# Editing an antibody Fv against a MerR family transcriptional regulator

A helical surface crowded with charges poses an awkward problem: a binder must replace the water around polar groups while finding enough nonpolar surface to bury. The site on this MerR family transcriptional regulator from Selenomonadaceae ran from a basic patch into a mixture of acidic, polar and hydrophobic side chains.

Target: MHEELLDAGCSPACQAEYDALPDDAARLCYLKRHRRRLVDELHRQQEKLSCLDYMIFELEQRGKGRDIV

Starting Fv: VH: EVQLVQSGAEVKKPGESLKISCKGSGYFFTFFYIGWVRQMPGKGLEWMGYIYPGDSETRYSEKFKVQVTISADKSISTAYLQWSSLKASDTAMYYCARAWKHNDELEPFKVWGQGTLVTVSS VL: DIVMTQTPLSLSVTPGQPASISCRSSQSVQDSYGVDLLHWYLQKPGQSPQLLIYEADFRDSGVPDRFSGSGSGTDFTLKISRVEAEDVGVYYCMQTFEGRITFGQGTKVEIK

Computed backbone of the complex, before any changes:
Amino acid sequence: MHEELLDAGCSPACQAEYDALPDDAARLCYLKRHRRRLVDELHRQQEKLSCLDYMIFELEQRGKGRDIV
Amino acid sequence: EVQLVQSGAEVKKPGESLKISCKGSGYFFTFFYIGWVRQMPGKGLEWMGYIYPGDSETRYSEKFKVQVTISADKSISTAYLQWSSLKASDTAMYYCARAWKHNDELEPFKVWGQGTLVTVSS
Amino acid sequence: DIVMTQTPLSLSVTPGQPASISCRSSQSVQDSYGVDLLHWYLQKPGQSPQLLIYEADFRDSGVPDRFSGSGSGTDFTLKISRVEAEDVGVYYCMQTFEGRITFGQGTKVEIK
Repeated sequence: MHEELLDAGCSPACQAEYDALPDDAARLCYLKRHRRRLVDELHRQQEKLSCLDYMIFELEQRGKGRDIV
Repeated sequence: EVQLVQSGAEVKKPGESLKISCKGSGYFFTFFYIGWVRQMPGKGLEWMGYIYPGDSETRYSEKFKVQVTISADKSISTAYLQWSSLKASDTAMYYCARAWKHNDELEPFKVWGQGTLVTVSS
Repeated sequence: DIVMTQTPLSLSVTPGQPASISCRSSQSVQDSYGVDLLHWYLQKPGQSPQLLIYEADFRDSGVPDRFSGSGSGTDFTLKISRVEAEDVGVYYCMQTFEGRITFGQGTKVEIK
């Protein structure tokens, strides 16, 4: 069991894939791809938050009794 | 609707100044660079530079760093590209584009403006 | 500056046939994590560029799986397994190593 992989968001299935790789070069490549997956998820969450903040702004304008375009 | 909306086409004479704009809408500027890319008629894409509007950090291509000024007004989510003295060779399409800021690395541009055609002729 | 050289500069393809575009950099575009900072764009006629592939082989969301990227270090390839009419345009490789950007000269893809 890799505590470091778990901390990095690598599920048990992910850890099994990692362990099955033939050498350290393949494992390094796998970790670099996992890193990209995490960055992409981070960007997805940031975009959701940006959209939500915009919607909150829109609703606050309606509470002031004005039409929101 | 994340959008970059650029100012309209320009027809100018050599020696005139010009400032074109790129307004981000549908999102907040928090972790994004805005870059500028030139495309001369019938030619390929050339990176000019980028700015991080949050602190005005800028970086220029060596080719363009003395020819243009990149700036931003974060209060209105707008980036600018500016010439103090236009040349006929500045005739081109100019795109702005948005990229995520990720630590020390620049993510590739994913959101692009529609382009601003600048024509400089005597 | 890192020079990006694309071959071929022009490609005429029968619909349904594969296409392959090469991009070579004058020096490695691999960062300290071993990530290749090489990206591919398509500019369709009259349109702004659109991202296809990032970091050599990751397909951007919404990009059809007939597009694939490969390569490492200085030599990269974009492949289209079956070219369709909507794939017409100019393809560019682009590097972002150390926060400085250069594009390849572009490869025009046409249907014959």

All structures and binding outcomes came from prediction, not measurement. Numbering is sequential along each chain, and only binder residues are labelled heavy or light. The starting Fv could not be placed confidently on the target.

## Design 1

Lysine, leucine and isoleucine in place of heavy Tyr27, Phe28 and Phe31, respectively, with phenylalanine in place of light Tyr33, left predicted affinity about the same. Heavy Lys27 lay against target Cys51 and Tyr54, and heavy Leu28 and Ile31 reached Glu47. These contacts brought no evident benefit, and the starting Fv remained the working design.

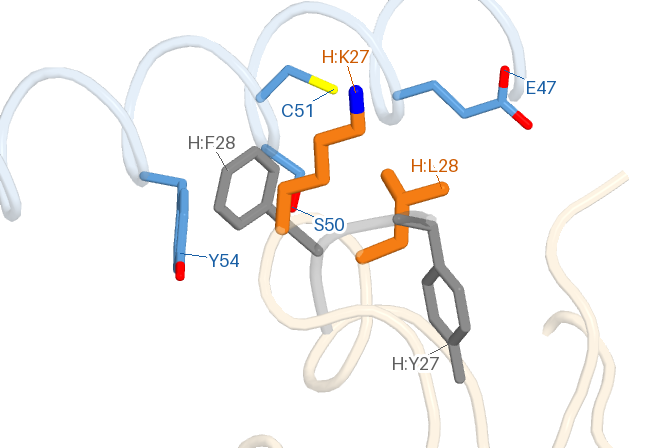
Heavy Lys27 and Leu28 (new, orange) in place of tyrosine and phenylalanine (old, gray, overlaid on the new pose), with target Glu47, Ser50, Cys51 and Tyr54 (blue). Throughout, dashed lines are the polar contacts of just the one model drawn; the description keeps to bonds found in a majority of the models.

## Design 2

Valine in place of heavy Phe28 and methionine in place of light Phe58 were computed to be unfavorable and were discarded. Both removed aromatic rings, but without a reliable pose, contacts could not explain the decline.

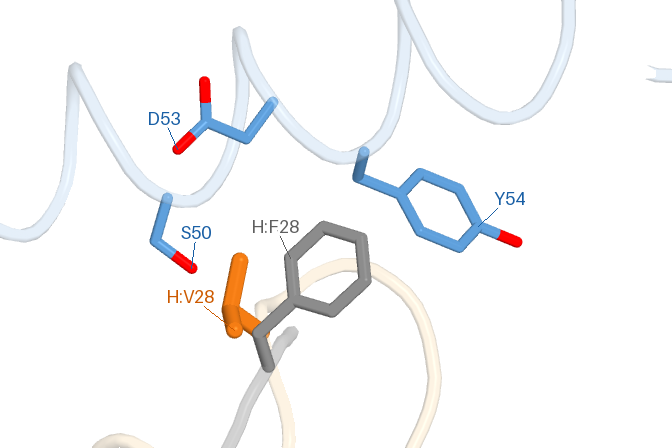
Valine in place of heavy Phe28, with target Ser50, Asp53 and Tyr54.

## Design 3

With methionine in place of heavy Gly26 and tyrosine in place of heavy Phe31, predicted affinity was higher. A defined pose emerged, in which heavy Met26 rested on target Tyr54, while heavy Tyr31 covered Ser50 and Asp53 and hydrogen-bonded to the latter. Added nonpolar contact and a hydroxyl suited to a carboxylate may both have helped. This became the working design.

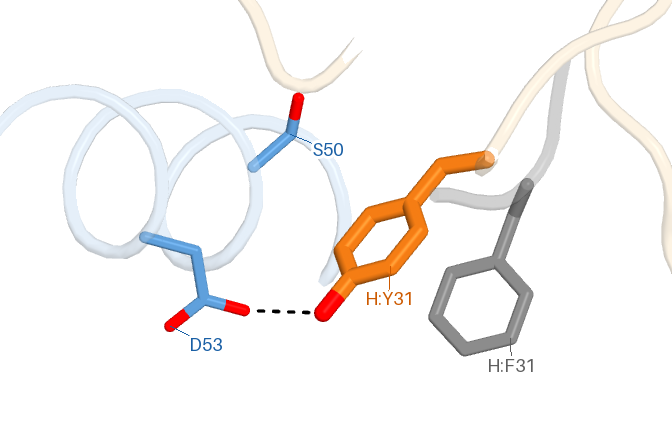
Tyrosine in place of heavy Phe31, with target Ser50 and Asp53 and the old binder overlaid on the new pose.

## Design 4

Glycine, valine and aspartate in place of heavy Tyr27, Phe28 and Glu107, plus leucine in place of light Gly34, underperformed in silico and were dropped. Heavy Val28 only grazed target Ser50 and Asp53, where phenylalanine had fitted closely, and the backbone hydrogen bond to Ser50 disappeared. This loosening probably outweighed the new contacts of light Leu34 with target Leu28 and Lys32.

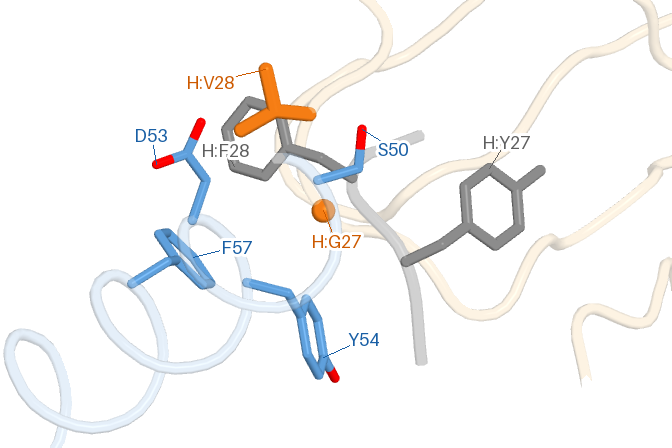
Glycine and valine in place of heavy Tyr27 and Phe28, with target Ser50, Asp53, Tyr54 and Phe57.

## Design 5

Tyrosine in place of heavy Trp100 and lysine in place of heavy Glu105 were expected to enhance affinity, and both were kept. Like tryptophan, heavy Tyr100 leaned on target His43, but it exchanged contact with Gln46 for a hydrogen bond to Glu47. That bond seemed the likelier contributor, since heavy Lys105 brought a like charge near target Arg35, though neither edit was tested alone.

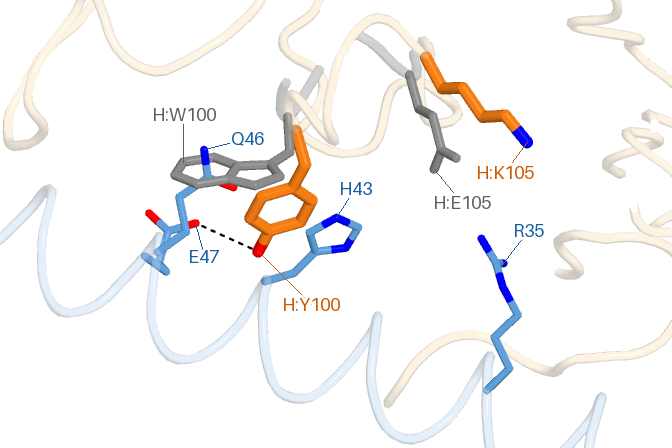
Tyrosine and lysine in place of heavy Trp100 and Glu105, with target Arg35, His43, Gln46 and Glu47.

## Design 6

With leucine in place of heavy Tyr31, glutamine in place of heavy Glu107 and arginine in place of light Tyr33, predicted affinity was far lower. No dependable pose remained. The edits removed the hydroxyl bonded to target Asp53 and a charge paired with Arg36, and the arginine may have been repelled by Lys32 and Arg35. None was retained.

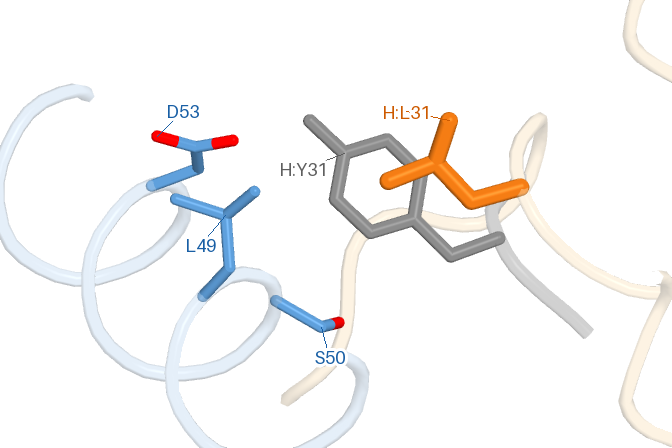
Leucine in place of heavy Tyr31, with target Leu49, Ser50 and Asp53.

## Design 7

Tyrosine in place of both heavy Phe28 and Arg98, aspartate in place of heavy Phe32 and arginine in place of light Glu55 were computed to be strongly unfavorable and were rejected. The pose became uncertain. Heavy Arg98 had formed a salt bridge with target Glu47, and light Glu55 with Arg36, so removing one charge and reversing the other plausibly spoiled the electrostatic match.

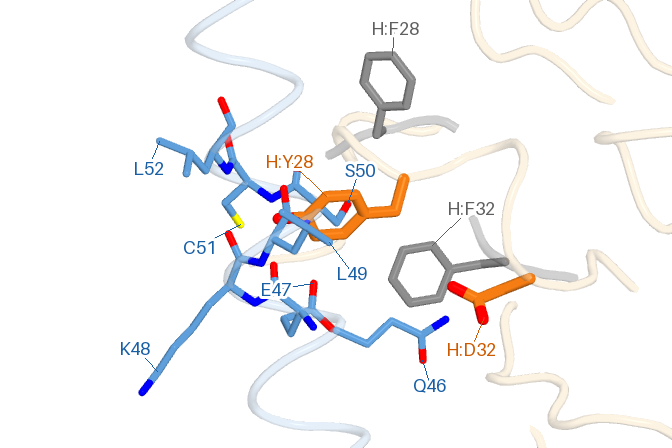
Tyrosine and aspartate in place of heavy Phe28 and Phe32, overlaid on the earlier pose, with target Gln46 through Leu52.

## Design 8

Glycine in place of heavy Met26 and lysine in place of heavy Tyr31 were expected to reduce affinity. Glycine merely brushed target Tyr54. Lysine preserved a backbone hydrogen bond to Gln46 but lost the ring's contacts with Leu49, Ser50 and Asp53 and, despite its charge, formed no salt bridge. The working design stood.

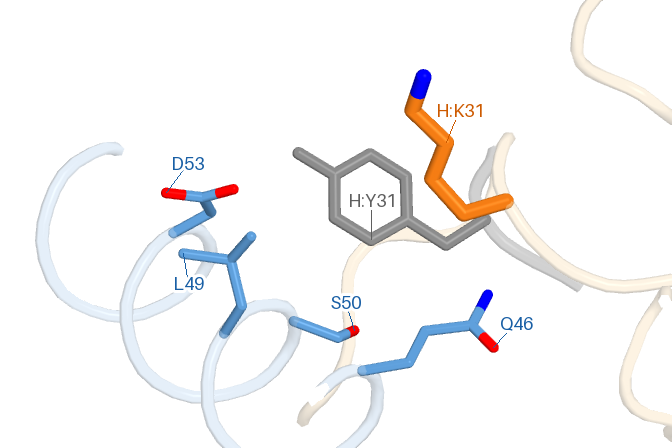
Lysine in place of heavy Tyr31, with target Gln46, Leu49, Ser50 and Asp53.

## Design 9

Tyrosine in place of heavy Arg98, with aspartate, lysine and glutamine in place of light Gly34, Tyr54 and Glu55, underperformed severely in silico and was abandoned. The Fv could no longer be positioned reliably. As in design 7, charged partners of target Glu47 and Arg36 were removed together, suggesting that at least one mattered.

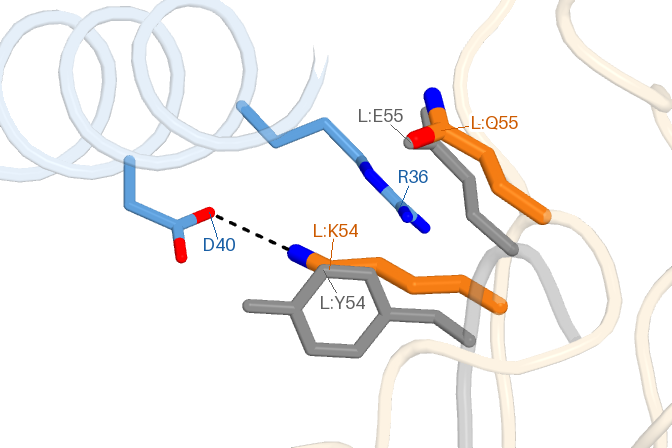
Lysine and glutamine in place of light Tyr54 and Glu55, with target Arg36 and Asp40.

## Design 10

Phenylalanine in place of heavy Tyr31 and tyrosine in place of light Phe58 gave lower predicted affinity and were not kept. Light Tyr58 met target Arg33 and Arg36 as before, whereas heavy Phe31 retained only Ser50. The missing hydroxyl, and with it the hydrogen bond to Asp53, was the probable cause.

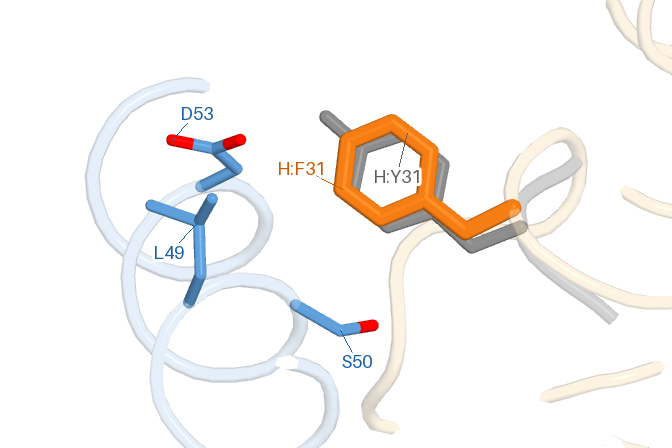
Phenylalanine in place of heavy Tyr31, with target Leu49, Ser50 and Asp53.

## Design 11

Arginine in place of heavy Tyr100 and alanine in place of heavy Glu107 were expected to reduce affinity sharply. Both original side chains had touched target His43, with the tyrosine also bonding to Glu47 and the glutamate pairing with Arg36. Their joint loss may explain why no credible pose was found. The working design was unchanged.

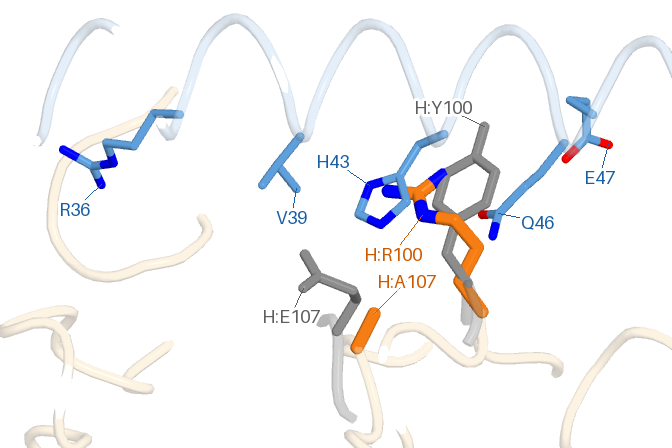
Arginine and alanine in place of heavy Tyr100 and Glu107, with target Arg36, Val39, His43, Gln46 and Glu47.

## Design 12

Phenylalanine in place of both heavy Tyr31 and Tyr100 was computed to be unfavorable, so the tyrosines stayed. The rings still reached target Ser50 and His43, but the hydrogen bonds to Asp53 and Glu47 vanished. Because only hydroxyls were deleted, this supported their combined value without apportioning it.

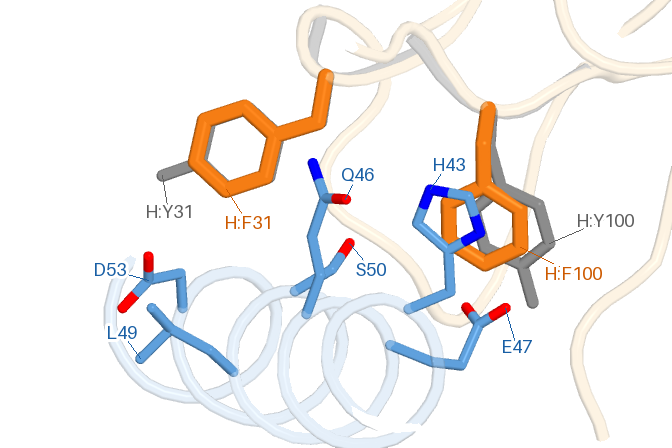
Phenylalanine in place of heavy Tyr31 and Tyr100, with target His43, Gln46, Glu47, Leu49, Ser50 and Asp53.

## Design 13

With methionine in place of heavy Phe28 and asparagine in place of both light Tyr33 and Tyr54, predicted affinity was essentially unchanged. Heavy Met28 preserved the backbone bond to target Ser50 and the fit against Ser50 and Asp53. Light Asn54 lost hold of target Asp40, perhaps offset by a new salt bridge from light Glu55 to Arg35. The edits were not adopted.

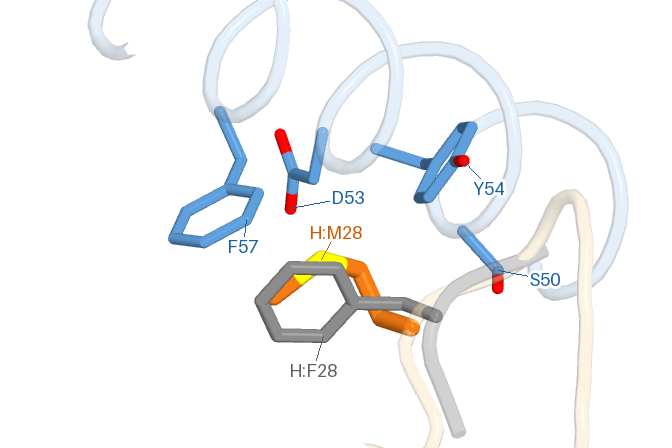
Methionine in place of heavy Phe28, with target Ser50, Asp53, Tyr54 and Phe57.

## Design 14

Tyrosine and arginine in place of heavy His102 and Pro108, with asparagine in place of light Thr96, outperformed the working design in silico and were carried forward. Histidine had contacted only target Val39, whereas heavy Tyr102 also reached His43 and hydrogen-bonded to Arg35. Heavy Arg108 turned an idle position into a salt bridge with Asp40, and light Asn96 made no lasting contact. Together the gains apparently outweighed a lost salt bridge between heavy Glu107 and target Arg36.

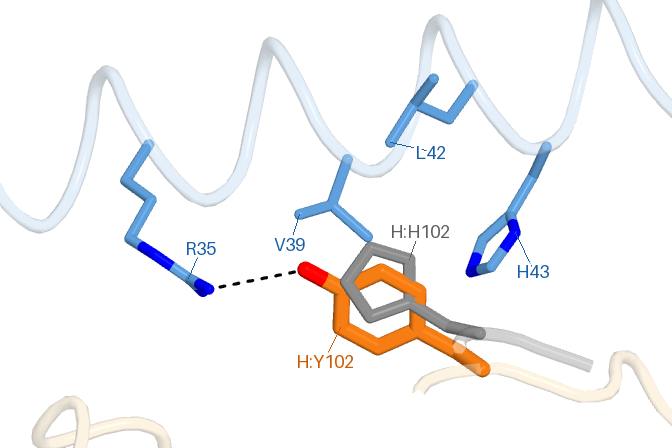
Tyrosine in place of heavy His102, with target Arg35, Val39, Leu42 and His43.

## Design 15

Tyrosine, proline and glutamine in place of heavy Phe32, Leu106 and Lys110, plus threonine in place of light Val35, gave higher predicted affinity and were kept. Heavy Tyr32 stayed against target Glu47 and Ser50 and added a hydrogen bond to Glu47, a plausible source of the gain. Heavy Gln110 skimmed Glu47, light Thr35 met Arg36 as valine had, and heavy Pro106 had no persistent contact, though it may have stiffened its loop.

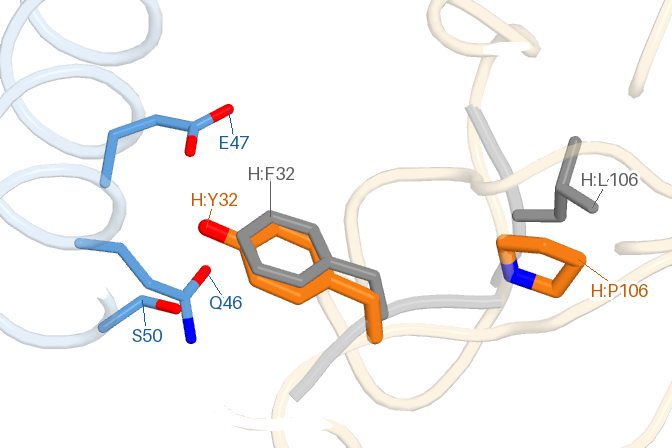
Tyrosine and proline in place of heavy Phe32 and Leu106, with target Gln46, Glu47 and Ser50.

## What the predictions favored

Design 15 was the best overall, with far higher predicted affinity than the starting Fv, although confidence in its modelled interface was only moderate.

Final Fv: VH: EVQLVQSGAEVKKPGESLKISCKGSMYFFTYYYIGWVRQMPGKGLEWMGYIYPGDSETRYSEKFKVQVTISADKSISTAYLQWSSLKASDTAMYYCARAYKYNDKPERFQVWGQGTLVTVSS VL: DIVMTQTPLSLSVTPGQPASISCRSSQSVQDSYGTDLLHWYLQKPGQSPQLLIYEADFRDSGVPDRFSGSGSGTDFTLKISRVEAEDVGVYYCMQNFEGRITFGQGTKVEIK

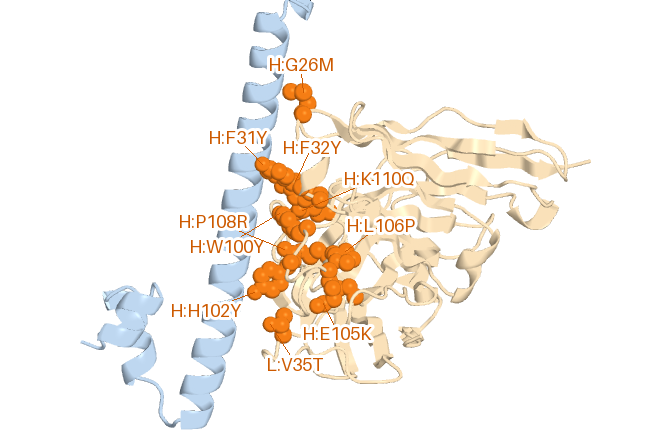
The final complex, with the target pale blue, the binder pale orange and side chains differing from the start as orange spheres.

The predictions favored tyrosines that combined ring contact with hydrogen bonding: heavy Tyr31 at target Asp53, heavy Tyr32 at Glu47, and heavy Tyr102 at Arg35 and across Val39, Leu42 and His43. Heavy Tyr100 lay against His43 and Glu47, although its earlier hydrogen bond was not evident in the final model. Sizeable nonpolar side chains appeared to suit heavy positions 26 and 28, with methionine tolerated at the latter.

Complementary charges completed the modelled interface. Heavy Arg98 and Arg108 paired with target Glu47 and Asp40, while light Glu55 and Asp57, beside light Phe58, faced the basic patch of Arg33 and Arg36.

Because edits always came in groups, these assignments remained inferences. The predictions argued against stripping the tyrosine hydroxyls, shrinking heavy position 28 to valine, or removing several polar anchors at once, a feature of every large predicted loss.